How do you bind a protein surface where greasy side chains lie scattered among arginines and lysines, along strands whose backbone is itself polar? That was the chemical problem posed by this site on Toxin PIN, from Neisseria.

The target's sequence was: MRHEYAVHAGVYEDTWHDYETHKRRKIWRADVRGKRKEGFAWLQIRRLRKRFESKEEAKEWAAQVKADWVCNNFFALRKY

The starting design, a 73-residue minibinder, was: EPPLPDMDFEPRTRREAEEQLRGYMREADRLRRRLLALIAAGGSPAEIDRLAFLSRAYYINAEDNFRQFLENN

Predicted starting complex, target first:
């Protein structure tokens, strides 16, 4: 059965709270969402979010995940 | 129709992460049992495909979410 898929990748600055030390740190966050079309709606089927020290690391990771999902479909068993 | 897993919730504590993991795995197992029963009963290919998809979505999101919690905490 063939389905229509979409991948959206973004990077944004966030604040991370270290619960052990109670410190707050500014970090960069990648957020990649995979969706599948069901009728007239897009359903989210996988979402990965990961923290990075730099914007460039977050962008590289997000781009790699997006490329993998576009090429290999969303349920590849690849670790991220 | 069973819902997809809630991918917007992000656990902040290990307890929340473990609860989410167990909950998702329990739902994935429930859906897998329904799938196997449907196959044995000669159910429709479309419904079989839907249950297989849902069960896999729960398994993969359970693992994704817990791994990412451990990496970020």
């Amino acid at each position: 059965m063939r389905h229509e898929y979409a991948v959206h990748a973004g990077v944004y600055e966030d604040t991370w709270h270290d619960y052990e030390t109670h410190k707050r740190r500014k970090i960069w966050r990648a957020d990649v969402r995979g969706k599948r079309k069901e009728g007239f709606a897009w359903l989210q089927i996988r979402r990965l979010r990961k923290r990075f020290e730099s914007k460039e690391e977050a962008k590289e990771w997000a781009a790699q995940v997006k490329a993998d999902w576009v090429c290999n479909n969303f349920f590849a068993l690849r670790k991220y | 129709e069973p819902p997809l897993p809630d991918m917007d919730f992000e656990p902040r504590t290990r307890r929340e992460a473990e609860e989410q993991l167990r909950g998702y795995m329990r739902e994935a197992d429930r859906l897998r049992r329904r799938l196997l029963a449907l196959i044995a009963a000669g159910g429709s290919p479309a419904e079989i495909d839907r249950l297989a998809f849902l069960s896999r979505a729960y398994y993969i999101n359970a693992e994704d979410n817990f791994r990412q919690f451990l990496e970020n905490n």

Every structure here, and every gain, loss or neutral effect, was a computational estimate rather than a measurement.

At the outset, the binder's second helix lay against the target's I45, R46, L48 and F75, while its N-terminal loop ran along the target strand from L43 to R49. Each mutant was built on the best design up to that point, which I'll call the current lead.

The first mutant was F53M/A57S, in the second helix. F53 had rested on the target's R36, I45 and F75, and A57 had only grazed F75. Against the starting design, the pair was predicted to make a better binder, and both edits were kept. M53 retained those partners and added target L43, while S57 met I45 and hydrogen-bonded to its backbone. The binder's D49 also engaged target M1, H3 and R36. Perhaps flexible methionine let the helix settle more snugly, though neither edit was tested alone.

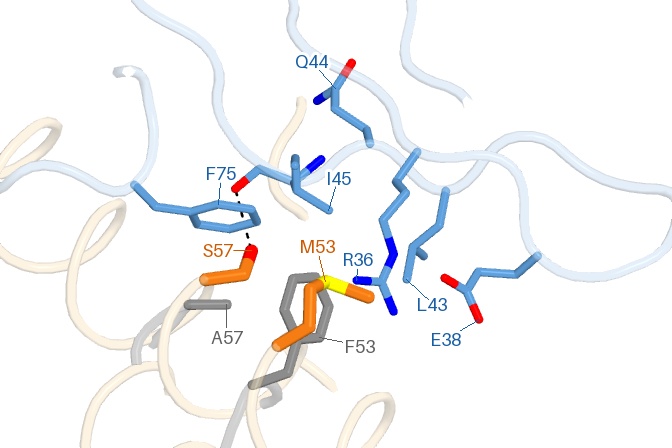
F53M/A57S, with old side chains in gray, new ones in orange, and target residues, including R36, L43, I45 and F75, in blue. Throughout, dashed lines are the polar contacts of just the one model drawn; the text counts only contacts that most of the models share.

Next came E10W/M53V. In the loop, E10 had paired with target R29 and leaned on R49, and M53 had touched target R36, L43, I45 and F75. Computed binding showed a loss relative to the current lead. Tryptophan kept R49 but gave up the salt bridge, and the shorter valine reached neither L43 nor F75. Either could have been costly.

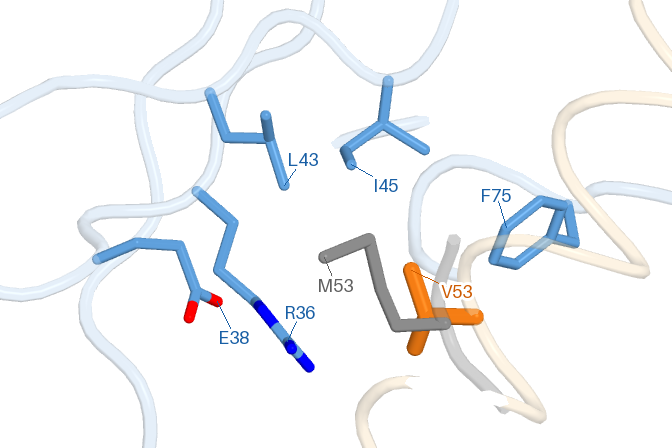
M53V beside target R36, L43, I45 and F75.

D49E/S57A changed the aspartate facing target M1, H3 and R36, and the serine bonded to the I45 backbone. This mutant was expected to roughly equal the current lead, which stayed in place. Glutamate still held H3 and R36, whereas alanine scarcely reached I45, suggesting that the serine's hydrogen bond was dispensable.

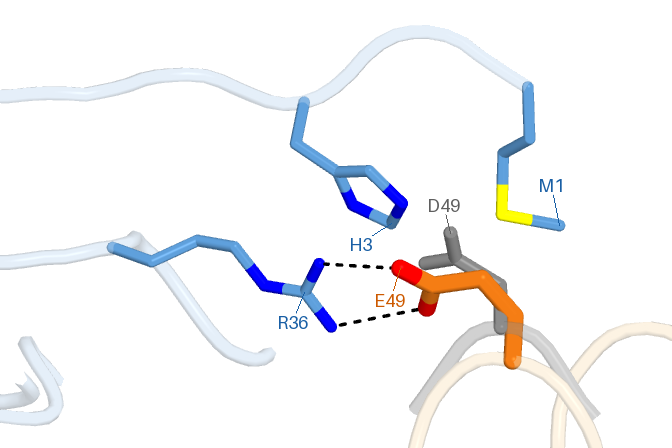
D49E with target M1, H3 and R36.

In M7F/S55V/R56K, the loop's M7 had touched target Q44. On the helix, S55 had no lasting partner, and R56 had lain against target F75 and bonded to its backbone. The edits were predicted to leave binding about unchanged. F7 kept Q44 and made a backbone hydrogen bond to target R49, V55 stayed clear, and K56 kept the packing without the bond. These small trades may have cancelled.

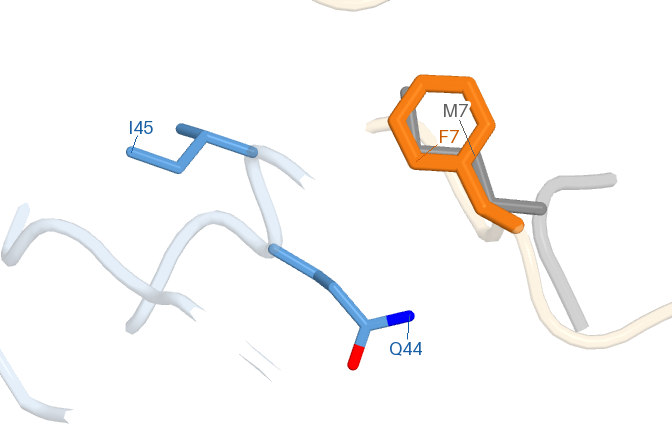
M7F next to target Q44 and I45.

D49E/R56K revisited the binder's contacts with target M1, H3 and R36, and with F75. Modelled binding came out level with the current lead, so neither edit was adopted. E49 held H3 and R36, and K56 stayed on F75. Preserving each charge apparently sufficed here.

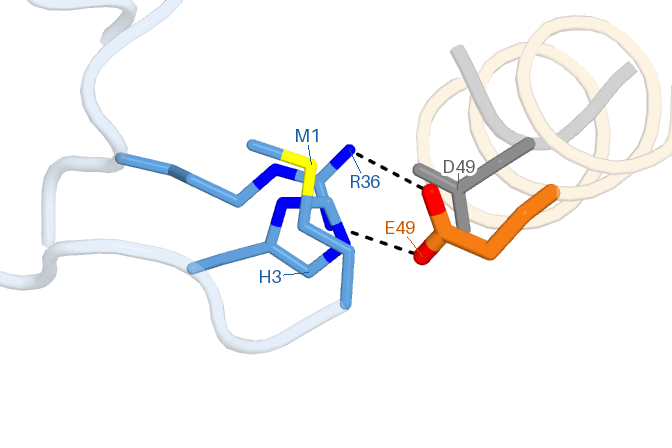
D49E facing target M1, H3 and R36.

G23A/L36D took us to the binder's first helix, where neither residue had made lasting contact with the target. The mutant was expected to surpass the current lead, and both edits went forward. The new residues had no steady partners either, so contacts did not explain the gain. Alanine favors a helix more than glycine does, which may have steadied the fold.

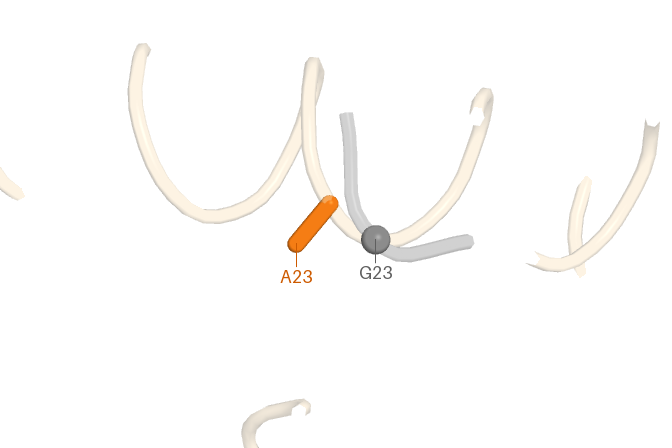
G23A, with no target residue near enough to draw.

M53W/N61W replaced the methionine among target R36, L43, I45 and F75, and the asparagine bonded to the backbone of target I45 and R47. The prediction was a far poorer binder. Both tryptophans found I45, but the binder shifted, and its D49 let go of target H3 and R36. The large rings probably could not fit the original arrangement.

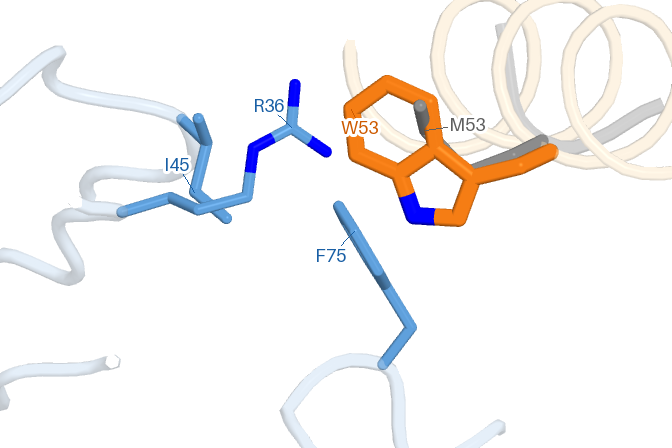
M53W near target R36, I45 and F75, with the old binder laid onto the new pose.

In E10K/R67H, E10 had formed its salt bridge with target R29, while R67, on the second helix, had sat near the like-charged target R46. Here the calculation gave a loss in binding. H67 touched target K79, but K10 now put a positive charge beside R29. That repulsion plausibly outweighed any relief at position 67.

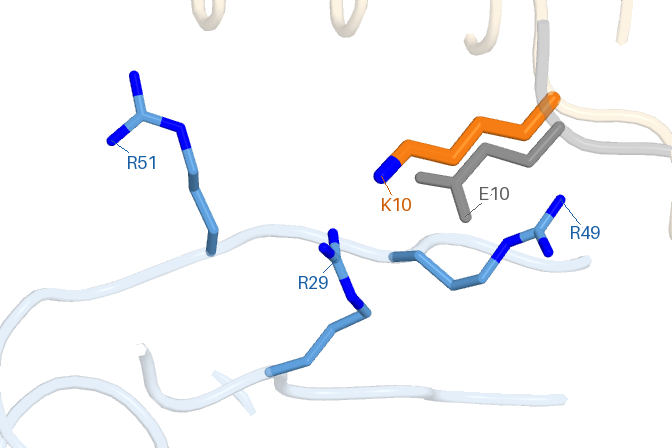
E10K among target R29, R49 and R51.

T13S/R56K altered a loop threonine that had brushed target E20, and the arginine lying on target F75. The mutant was expected to fall short of the current lead. S13 had no steady partner, K56 kept F75, and the binder's D8 lost its hydrogen bonds to target Q44 and R49. Since R56K had appeared in neutral mutants, a disturbed loop seemed the likelier cause.

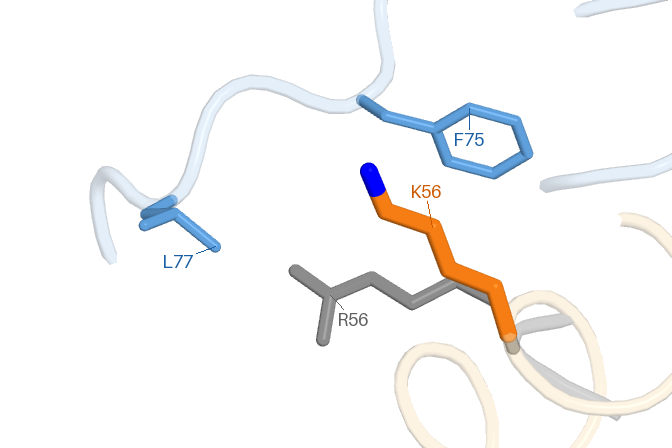
R56K beside target F75 and L77.

D64E/N72M lay toward the end of the second helix. D64 had paired with target R46 and touched L48, and N72 had rested on target R51. These edits were predicted to weaken binding greatly. Yet both new residues kept those contacts, and M72 added a backbone hydrogen bond to R51. The binder's D8 did lose its backbone bond to target R49, but the contacts hardly explained so large a drop.

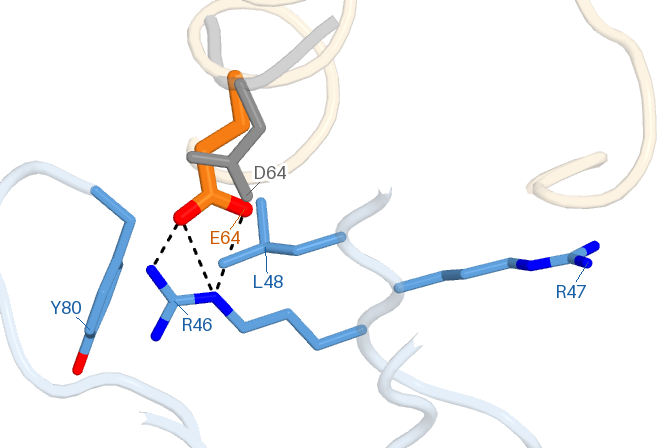
D64E with target R46, R47, L48 and Y80.

R12Y/D64K changed a loop arginine that had skimmed target Y19, along with that same partner of target R46. The computed result was a heavy loss, and the binder could not be placed reliably on the target. I would suspect the lysine, which turned an attraction to R46 into a likely repulsion.

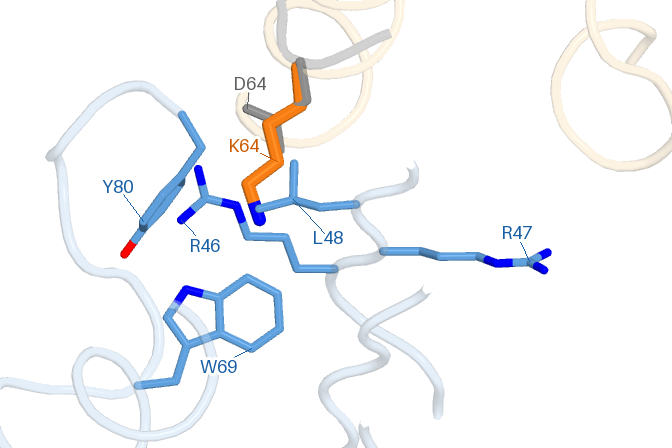
D64K, laid onto the earlier design's pose, near target R46, R47 and L48.

M53Y/S57Y put tyrosines at two helix positions that had both contacted target I45. The mutant was expected to fall far below the current lead. No trustworthy binding arrangement emerged, so crowding by rings one helical turn apart was only a reasonable guess.

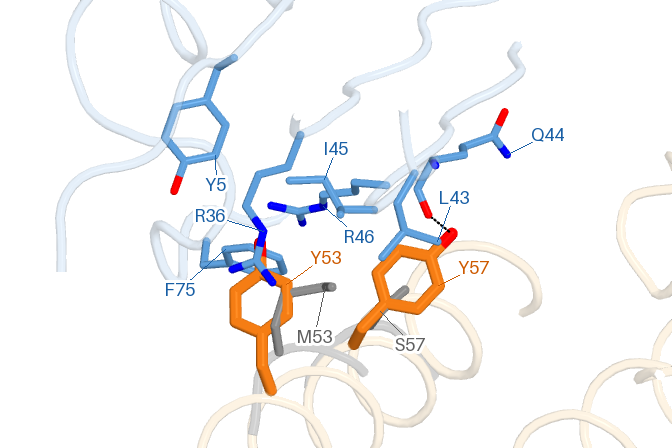
M53Y/S57Y amid target R36, L43, I45 and F75.

D49L/E63D replaced the aspartate holding target H3 and R36, and a second-helix glutamate with no regular partner. Against the current lead, the pair was predicted to give a much poorer binder. Neither new residue engaged the target. Because glutamate had been tolerated at 49, losing the carboxylate there was the probable cause.

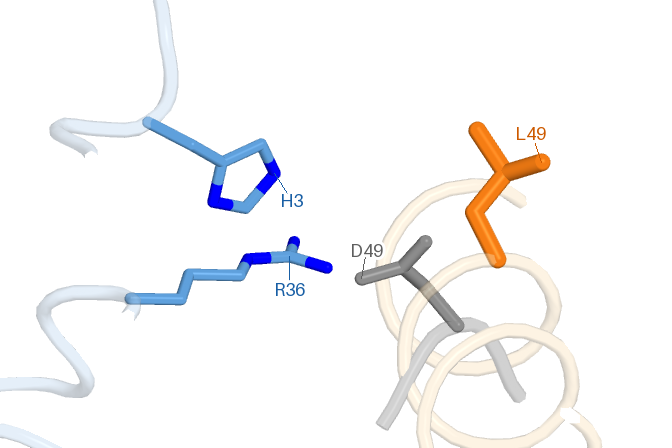
D49L opposite target H3 and R36.

Then came E63V/Q68M/N72Q, all in the second helix. E63 had been unengaged, Q68 had only brushed target R49, K50 and W61, and N72 had rested on R51. Modelled binding showed a gain, and this became the current lead. V63 met target L77, M68 lay against L48 and K50, and Q72 contacted K50 and R51, hydrogen-bonding to the latter's backbone. Better nonpolar packing and longer reach may both have helped.

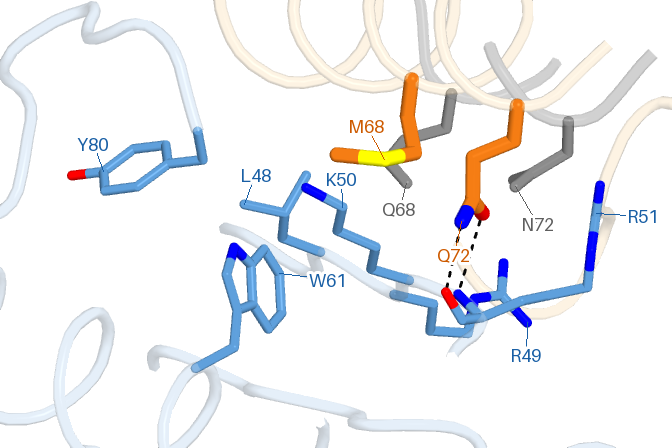
Q68M/N72Q alongside target L48, R49, K50 and R51.

In M7E/R50Y/M68Q, M7 had by now stretched along target Q44 through R47, the helix's R50 had paired with target E38, and M68 had covered L48 and K50. The mutant was expected to match the current lead, and it was not kept. E7 retained backbone hydrogen bonds to target R47 and R49, Y50 leaned on E38, and Q68 made only glancing contacts. A new salt bridge from the binder's E10 to target R51 may have offset the lost packing.

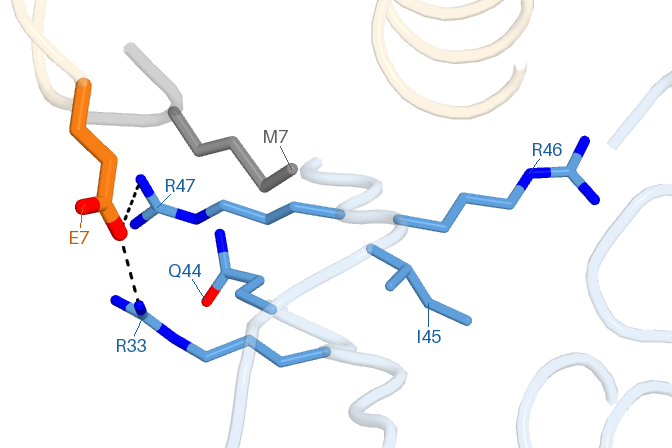
M7E near target R33, Q44, I45, R46 and R47.

R67W/M68D exchanged an arginine that had grazed target L77 and R78, and the methionine on target L48 and K50. A poorer binder was predicted. W67 settled against R78 and D68 formed a salt bridge with it, but the methionine's packing vanished, as did V63's contact with target L77. The new contacts apparently did not repay those losses.

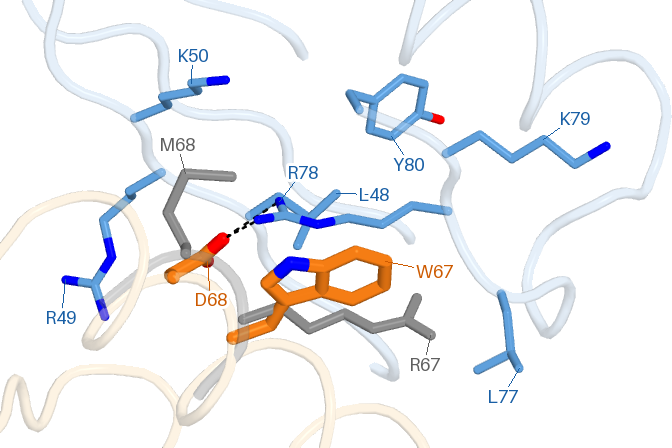
R67W/M68D with target L48, K50, L77 and R78.

L4P/E10Q returned to the loop, where L4 had touched target L43, and E10 had held R29 and R49. Computed binding improved on the current lead, and both edits were retained. P4 had no steady contact, while Q10 lay against R29 and R49 and hydrogen-bonded to target Y12 and D14. The binder's R12 also engaged D14 and the backbone of target T15. This wider polar network may have more than replaced the salt bridge, with proline perhaps stiffening the loop.

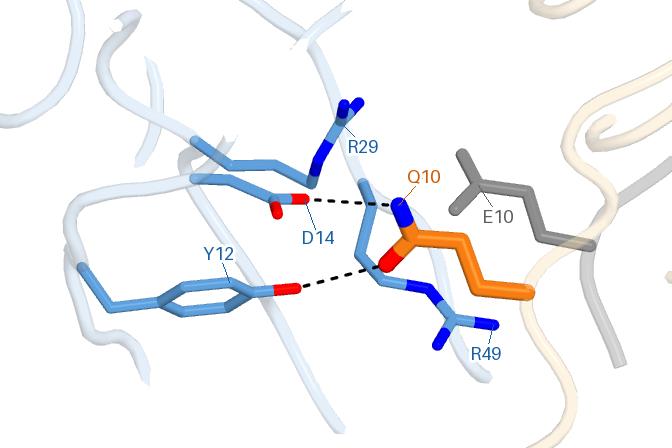
E10Q among target Y12, D14, R29 and R49.

M68Q/Q72N restored two starting residues. M68 had been touching target K50 and Y80, and Q72 had gripped K50 and R51. The mutant was expected to fall far short of the current lead. Q68 bonded instead to the backbone of target R49, N72 made a backbone bond to target W16, and the binder's M7 lost its packing along the strand. M68Q had earlier been part of a neutral mutant, so shortening residue 72 was the stronger suspect, although it was never isolated.

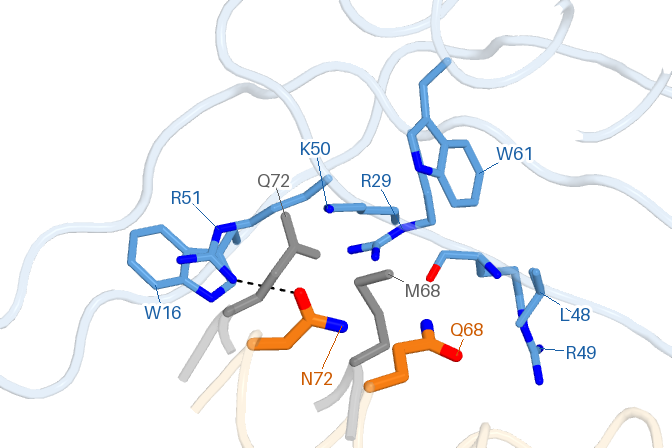
M68Q/Q72N beside target W16, R49, K50 and R51.

The best design overall therefore carried L4P/E10Q/G23A/L36D/F53M/A57S/E63V/Q68M/N72Q. It was predicted to bind far better than the start, with a confidently modelled interface.

Its sequence was: EPPPPDMDFQPRTRREAEEQLRAYMREADRLRRRLDALIAAGGSPAEIDRLAMLSRSYYINAVDNFRMFLEQN

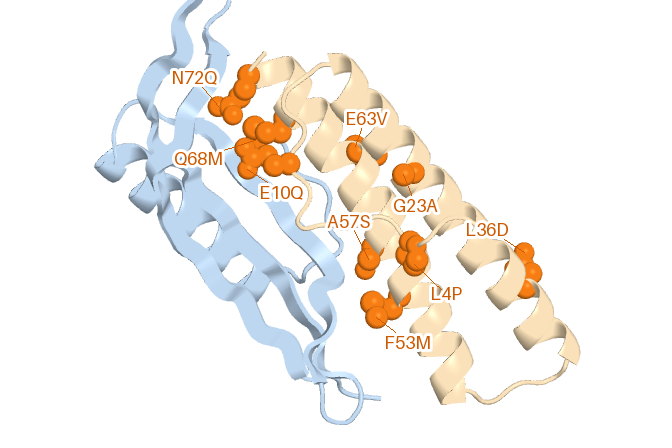
The whole final complex, with the target in pale blue, the binder in pale orange, and side chains that differ from the start as orange spheres.

So what did this target want? The predictions favored a helix with acids placed against the target's arginines: aspartate or glutamate at binder position 49 for R36 and H3, and aspartate at 64 for R46. Between them, they favored methionine at 53 and a small residue at 57 against target I45, with the binder's R56 and I60 on target F75 and its N61 bonded to the strand's backbone. Farther along, valine at 63, methionine at 68 and glutamine at 72 did well together, reaching target L77, K50 and R51. In the loop, the backbone of positions 7 to 9 held target R49, and glutamine at 10, introduced with proline at 4, suited target Y12 and D14.

The predictions went against mutants with paired bulky aromatics at 53 and either 57 or 61, lysine at 10 or 64, leucine at 49, or aspartate at 68. Those edits all came in company, so each warning remained an inference. Taken together, the calculations favored negative charge at particular spots on this basic surface, moderately sized side chains over its greasy patches, and hydrogen bonds to its exposed backbone.